Researcher: The target is the flagellar protein FliT from Paenibacillus: MDDNIEYLISKLEDAASQMIGRLQMVSYEELVSYVDERQDIINQLEMKLNVNPPDDRQRARISAIIDSDSAVRRKIELFKNEAADWLQQKERKKVQRNAYESVYQQPDSILLDQKK

The starting design is a 78-residue minibinder: MSEEEKRRELERLLREYNEIAKELVEESDDPSAIIPALKGGNVLAREEDLPDDVLIARAEERIEELRRALEEARRRRR

This is the structural model for those sequences.
């Protein structure tokens, strides 16, 4: 496997370009896989850059890769927000059902939380 | 601060982080600055189990670290 700096930067560029181009259609699992692959490539790049500092062109390429991170991060946040909303909605339905059962078993009882 | 306000503040801070990180990479050839800048972009997003207040504080710390590194890089170029 080629481990030079040019190859590793190219791998990062290719992975980022493909993810950005598919961002509207990706699953959460695909995003997690991308982040993991990206981190693995960066770890390899770290070892090479500690020996050979990047030149100006390589730095510009790295800067462009960093620029792509904000779109990916925003997509991850959308997935996290959707999951949180779904769990909150599911928890409300569970509480509603339990309150109904509690009233049935305790006819004079209202919900544990009183009206605000 | 509401949860929506916290999420918006975190988004703003992460955008600021990315902008400083790009500047640092362009102005420094020091790997000790470049690698953290490159790693940091998605790290905060993956810490989903932490409260938004904690993530905001971490983002502010990371930004300050990058700003200090950027000032150092600019000072050495003078």
């Amino acid at each position: 496997m080629d481990d030079n700096i040019e190859y590793l930067i190219s791998k990062l560029e290719d992975a980022a370009s493909q993810m950005i181009g598919r961002l509207q259609m990706v699953s959460y699992e695909e995003l997690v896989s991308y982040v993991d692959e990206r981190q693995d490539i960066i770890n390899q790049l770290e070892m090479k850059l500690n020996v050979n500092p990047p030149d100006d062109r390589q730095r510009a390429r790295i800067s462009a890769i960093i620029d792509s991170d904000s779109a990916v991060r925003r997509k991850i946040e959308l997935f996290k927000n959707e999951a949180a909303d779904w769990l909150q909605q599911k928890e409300r339905k569970k509480v509603q059902r339990n309150a109904y059962e509690s009233v049935y078993q305790q006819p004079d009882s209202i919900l544990l939380d009183q009206k605000k | 601060m509401s949860e929506e306000e916290k999420r918006r503040e975190l988004e703003r801070l992460l955008r600021e982080y990315n902008e400083i990180a790009k500047e640092l990479v362009e102005e420094s050839d020091d790997p000790s600055a470049i690698i953290p800048a490159l790693k940091g972009g998605n790290v905060l997003a993956r810490e989903e189990d932490l409260p938004d207040d904690v993530l905001i504080a971490r983002a502010e710390e990371r930004i300050e670290e990058l700003r200090r590194a950027l000032e150092e890089a600019r000072r050495r170029r003078r």

Where does it sit?

Modeller: Its first two helices lie on a mostly helical surface mixing hydrophobic and charged side chains. All structures and outcomes here are computed, not measured.

Researcher: Each round alters the incumbent, the best design so far. Do the binder substitutions E19L and D29N favour complex formation?

Modeller: Predicted formation is essentially unaffected, so neither is kept. Position 19, in helix 1, makes no lasting contact either way. In the following loop, Asn29 settles against target Arg59, which aspartate only grazed, without evident benefit.

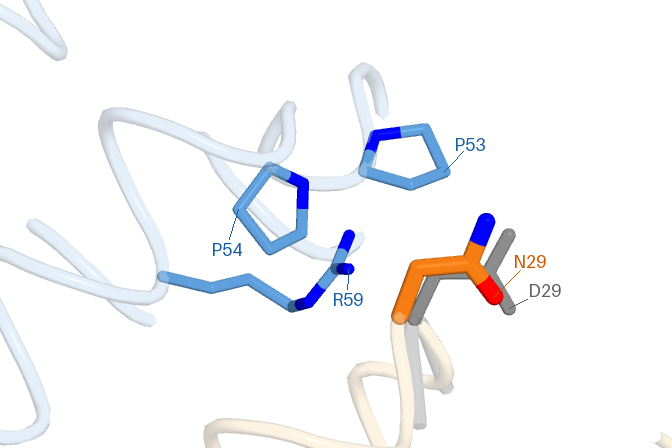
D29N beside target Pro53, Pro54 and Arg59, with the old side chain gray, the new orange and the target blue. Dashes in these pictures mark polar contacts in a single prediction; only those that persist from model to model count as bonds in the text.

Researcher: Do A21V and D29N leave affinity intact?

Modeller: No, predicted affinity drops sharply, and no reliable pose emerges. Since D29N was tolerated before, suspicion falls on helix 1's Ala21, which rests against target Ile66 and may have no room to grow.

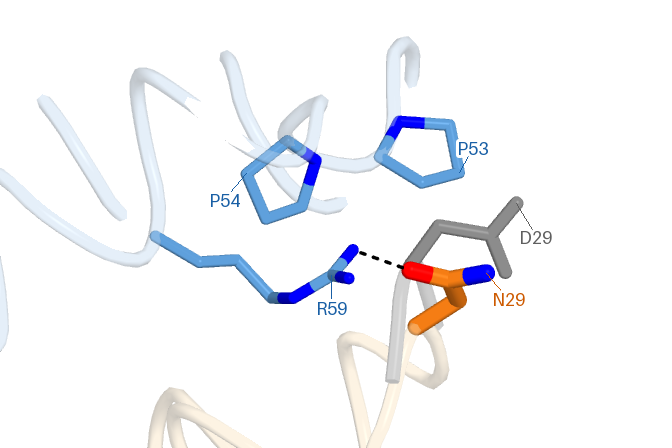
D29N with target Pro53, Pro54 and Arg59.

Researcher: Are R7Y and E48D harmful or helpful?

Modeller: Harmful, the predictions suggest. Tyr7 in helix 1 lies against target Asn81, which arginine only brushed, while shortening loop residue Glu48 removes its faint contact with target Lys80. Either could be responsible.

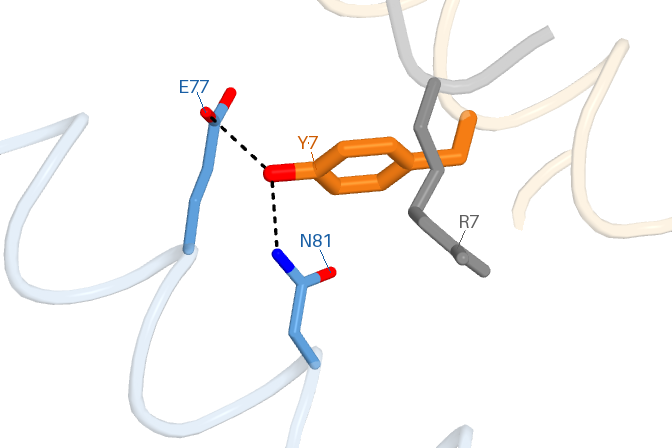
R7Y with target Glu77 and Asn81.

Researcher: True or false: with P31A and E48D, the binder holds less tightly than the incumbent.

Modeller: True, as modelled. Pro31 in helix 2 touches target Leu49 and Asn50; alanine keeps only Leu49. Asp48 again makes no stable contact, and its presence in both setbacks makes it a suspect.

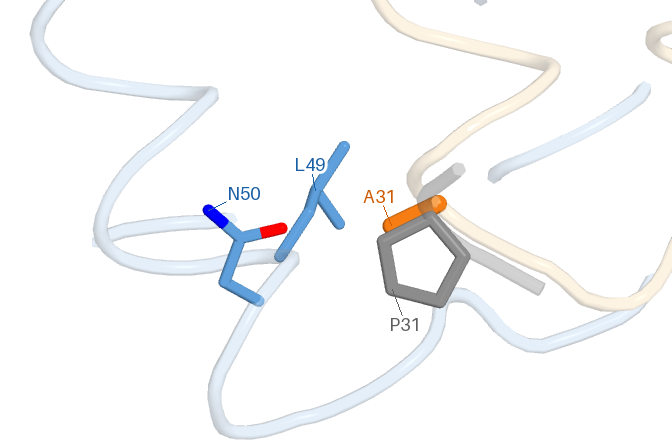
P31A with target Leu49 and Asn50.

Researcher: Do K22E and A37L favour the complex?

Modeller: They strongly disfavour it in the prediction, leaving the placement uncertain. Lys22 in helix 1 lies on target Ile66 and forms a salt bridge with Asp67, which glutamate would probably repel. Leucine also adds bulk where helix 2's Ala37 skims that isoleucine.

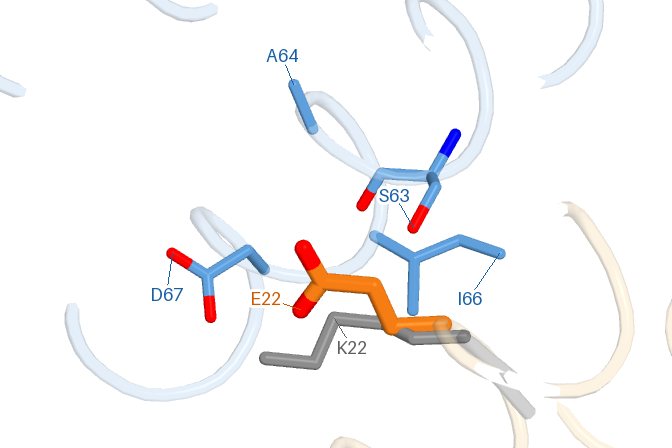
K22E, laid onto the earlier pose, with target Ser63, Ile66 and Asp67.

Researcher: Does affinity survive A21F and N42F?

Modeller: No, computed affinity plunges, with no dependable pose. Enlarging Ala21 again may crowd target Ile66, though the other ring, replacing helix 2's Asn42 near target Val35 and Arg38, could also interfere.

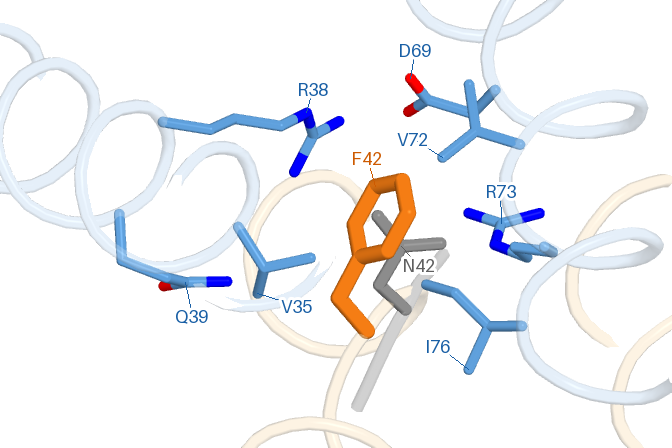
N42F with target Val35, Arg38, Gln39 and Asp69.

Researcher: Do K39F and A45D help or harm?

Modeller: They appear very harmful, and the model cannot place the binder convincingly. Both are in helix 2. Lys39 lies on target Ile42 and pairs with Glu46, a salt bridge phenylalanine cannot make. Asp45 puts charge where alanine grazed target Arg73, Ile76 and Lys80.

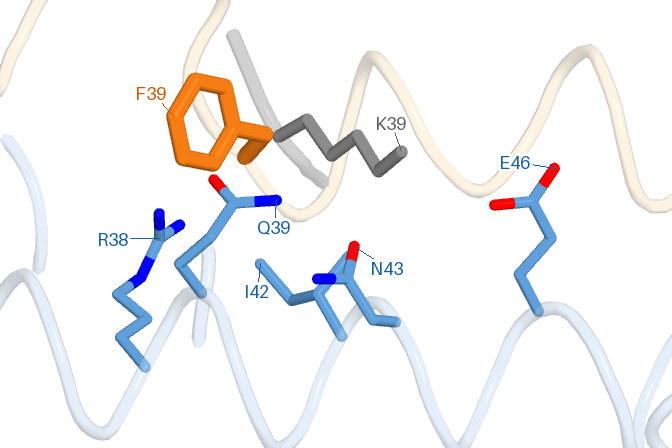
K39F with target Ile42, Asn43 and Glu46.

Researcher: True or false: A37I with L38N weakens binding.

Modeller: True, predicted binding is far weaker and the pose is unresolved. Leu38 in helix 2 nestles against target Ile42, Ile62 and Ile66, a greasy patch that probably suits asparagine poorly. Enlarging Ala37 may contribute too.

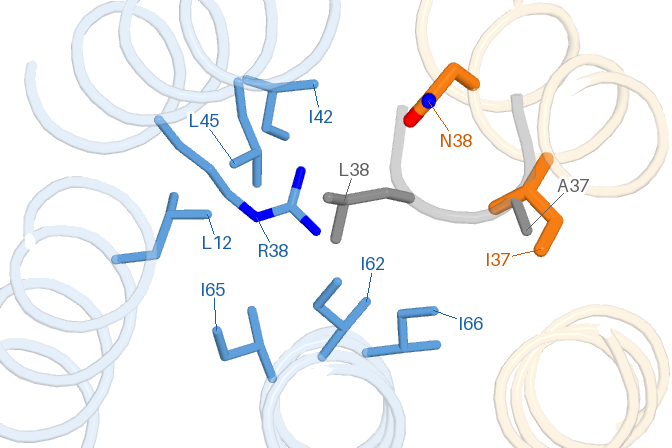
L38N and A37I, laid onto the earlier pose, with target Ile42, Ile62 and Ile66.

Researcher: Is the complex favoured by E19Y and K22H?

Modeller: It is predicted to be disfavoured, without a trustworthy pose. The binder's Glu19 had no persistent contact, while histidine, shorter and mostly neutral, would struggle to replace Lys22 against target Ile66 and Asp67.

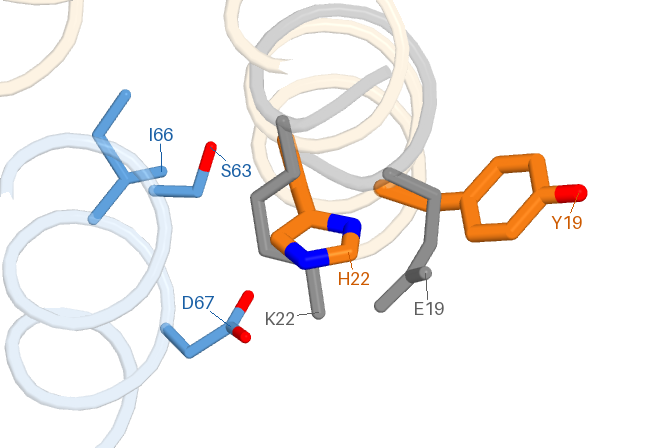
K22H and E19Y with target Ser63, Ile66 and Asp67.

Researcher: Is affinity unchanged by E11R and D52N?

Modeller: No, predicted affinity increases, and both are kept. Glu11 in helix 1 hardly reached target Arg74; arginine bridges to target Glu77 despite the like charge of Arg74 nearby. Helix 3's Asn52 now brushes target Lys80, and binder Arg7 gains a salt bridge with target Asp85. Better charge matching may explain it.

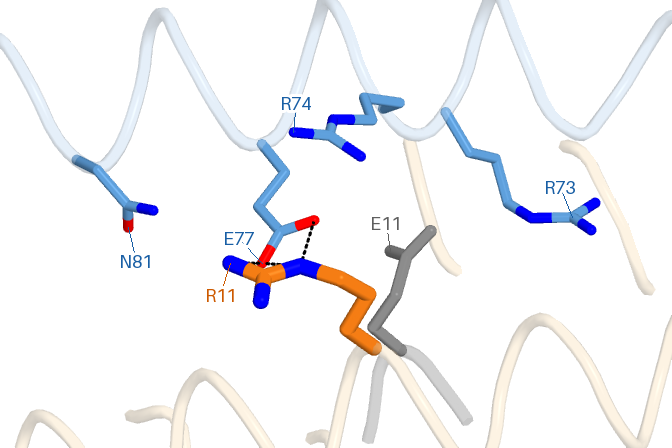
E11R with target Arg74, Glu77 and Asn81.

Researcher: Are L14N and K39R harmful or helpful?

Modeller: Helpful, by prediction, so both join the incumbent. Asn14 in helix 1 keeps leucine's contact with target Arg73 and hydrogen-bonds to Glu77, although binder Arg11 loses its bridge there. Arg39 retains lysine's contacts with target Ile42 and Glu46, adding a hydrogen bond to Asn43. Both plausibly suit these polar surroundings.

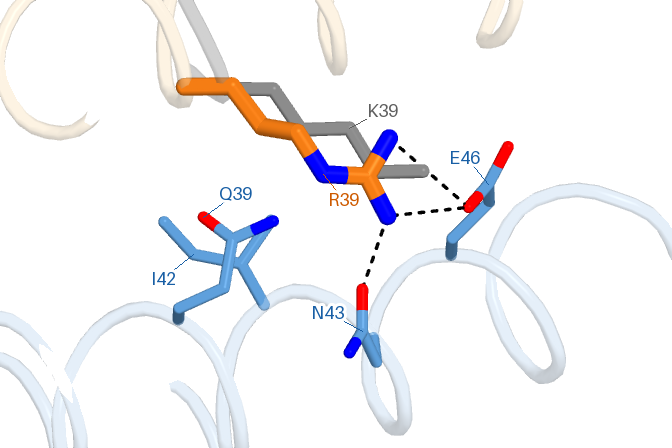
K39R with target Ile42, Asn43 and Glu46.

Researcher: True or false: Y17F with E26R loosens binding.

Modeller: False; modelled binding is tighter, and both carry forward. In helix 1, position 17 still only grazes target Arg73, and Arg26 hydrogen-bonds to target Ser63 as glutamate did. Binder Lys22 gains a backbone hydrogen bond with that serine, but other contacts disappear, so the gain has no clear explanation.

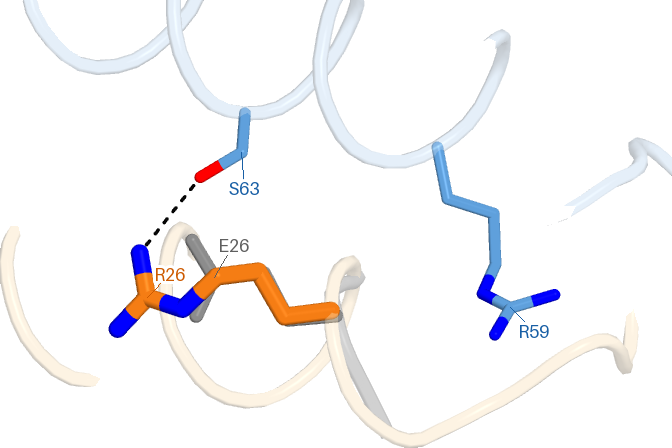
E26R with target Arg59 and Ser63.

Researcher: Do D29K and D49A favour association?

Modeller: Predicted association hardly changes, so the incumbent stays. Both sit in loops. Lys29, like aspartate, only skims the target around Pro54 and Arg59, and position 49 remains without a regular partner.

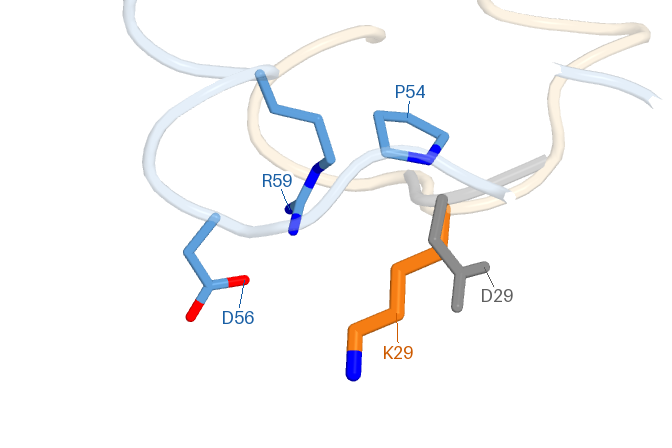
D29K with target Pro54, Asp56 and Arg59.

Researcher: Do N18Q and V25A preserve affinity?

Modeller: Yes, computed affinity is about the same, and neither is adopted. In helix 1, Asn18 hydrogen-bonds to target Ile66's backbone; glutamine also reaches Asp67's backbone and Ser70. Ala25 gives up valine's contacts with target Arg59, Ile62 and Ile66, keeping Ser63. Gains and losses may cancel.

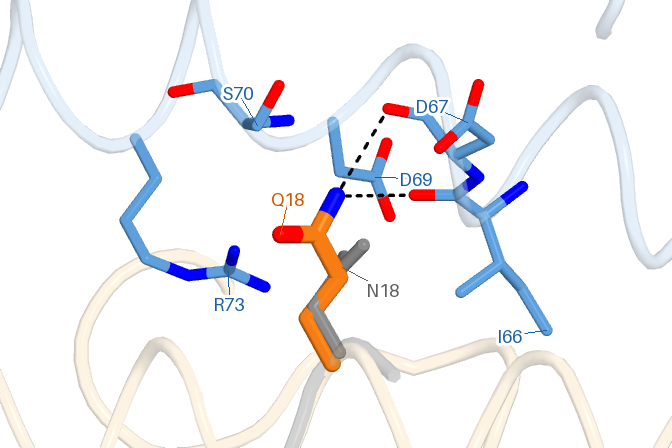
N18Q with target Ile66, Asp67 and Ser70.

Researcher: Do I34V and E48S help or harm?

Modeller: The prediction is substantial harm. Helix 2's Ile34 spans target Pro54 and Ile62; valine reaches only Ile62. Binder Glu48 by now rests on target Tyr28 and hydrogen-bonds to it, whereas serine scarcely reaches. Both shorter side chains seem to fall short.

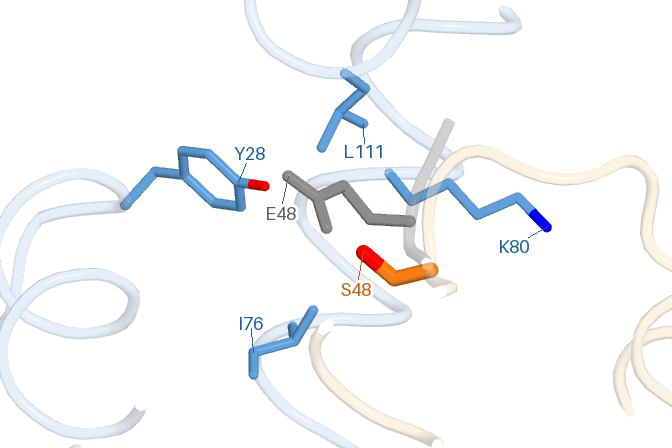
E48S with target Tyr28, Ile76 and Lys80.

Researcher: True or false: L10I with N18Q binds less tightly.

Modeller: True, according to the prediction. Position 10 in helix 1 stays off the target, but this time Gln18 loses the backbone bond to target Ile66, and binder Arg7 loses its bridge to target Asp85. Glutamine's contacts seem to depend on context.

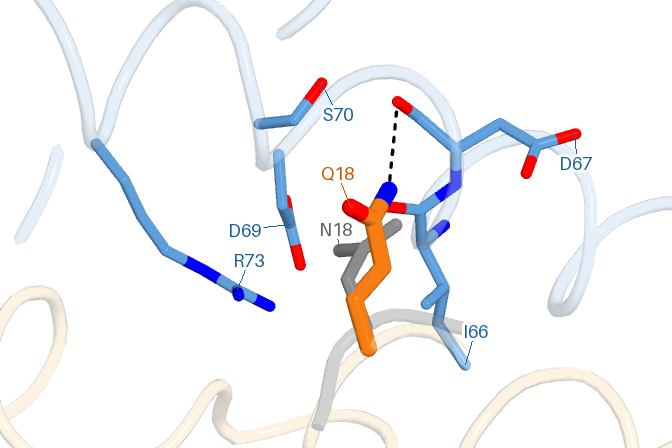
N18Q with target Ile66, Ser70 and Arg73.

Researcher: Is complex formation favoured by K22V and P31A?

Modeller: It is predicted to be about equal, so the incumbent stands. Val22 loses the salt bridge but still lies against target Ile66 and Asp67, suggesting that packing can suffice there. Ala31 now keeps both of proline's partners, target Leu49 and Asn50.

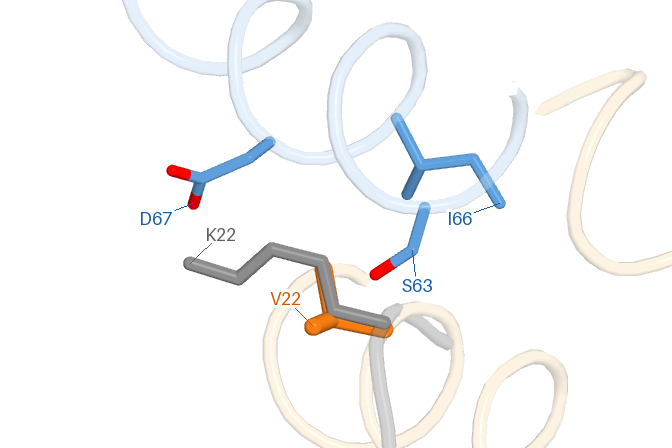
K22V with target Ser63, Ile66 and Asp67.

Researcher: Which design is best overall?

Modeller: The one carrying E11R, D52N, L14N, K39R, Y17F and E26R, with a confidently modelled interface and much better predicted binding than the start: MSEEEKRRELRRLNREFNEIAKELVRESDDPSAIIPALRGGNVLAREEDLPNDVLIARAEERIEELRRALEEARRRRR

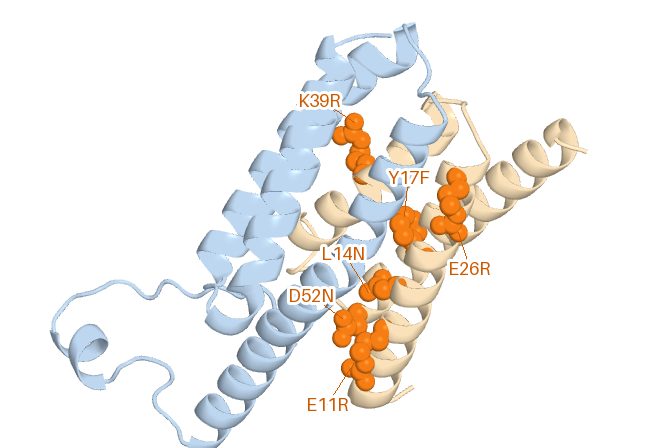
The final complex, with the target pale blue, the binder pale orange and changed side chains as orange spheres.

Researcher: What does this target want from a binder?

Modeller: The predictions favour a hydrophobic centre with polar edges, though paired substitutions leave individual credit uncertain. Binder Leu38, Ile34 and Ile35 cover the patch around target Ile42 and Ile62, while small Ala21 sits against Ile66, alongside Val25 and Lys22.

Around that centre, they favour binder Arg39 facing target Asn43 and Glu46, Arg7 facing Asp85, Arg46 facing Asp36, and Arg11 near Glu77. Binder asparagines at 14, 18 and 52 meet target Arg73, Ile66's backbone and Lys80 respectively, and Glu48 reaches target Tyr28.

On the binder, they argue against enlarging Ala21 or Ala37, shortening Ile34 or Glu48, making Leu38 polar, and placing glutamate or histidine at 22, phenylalanine at 39 or 42, or aspartate at 45.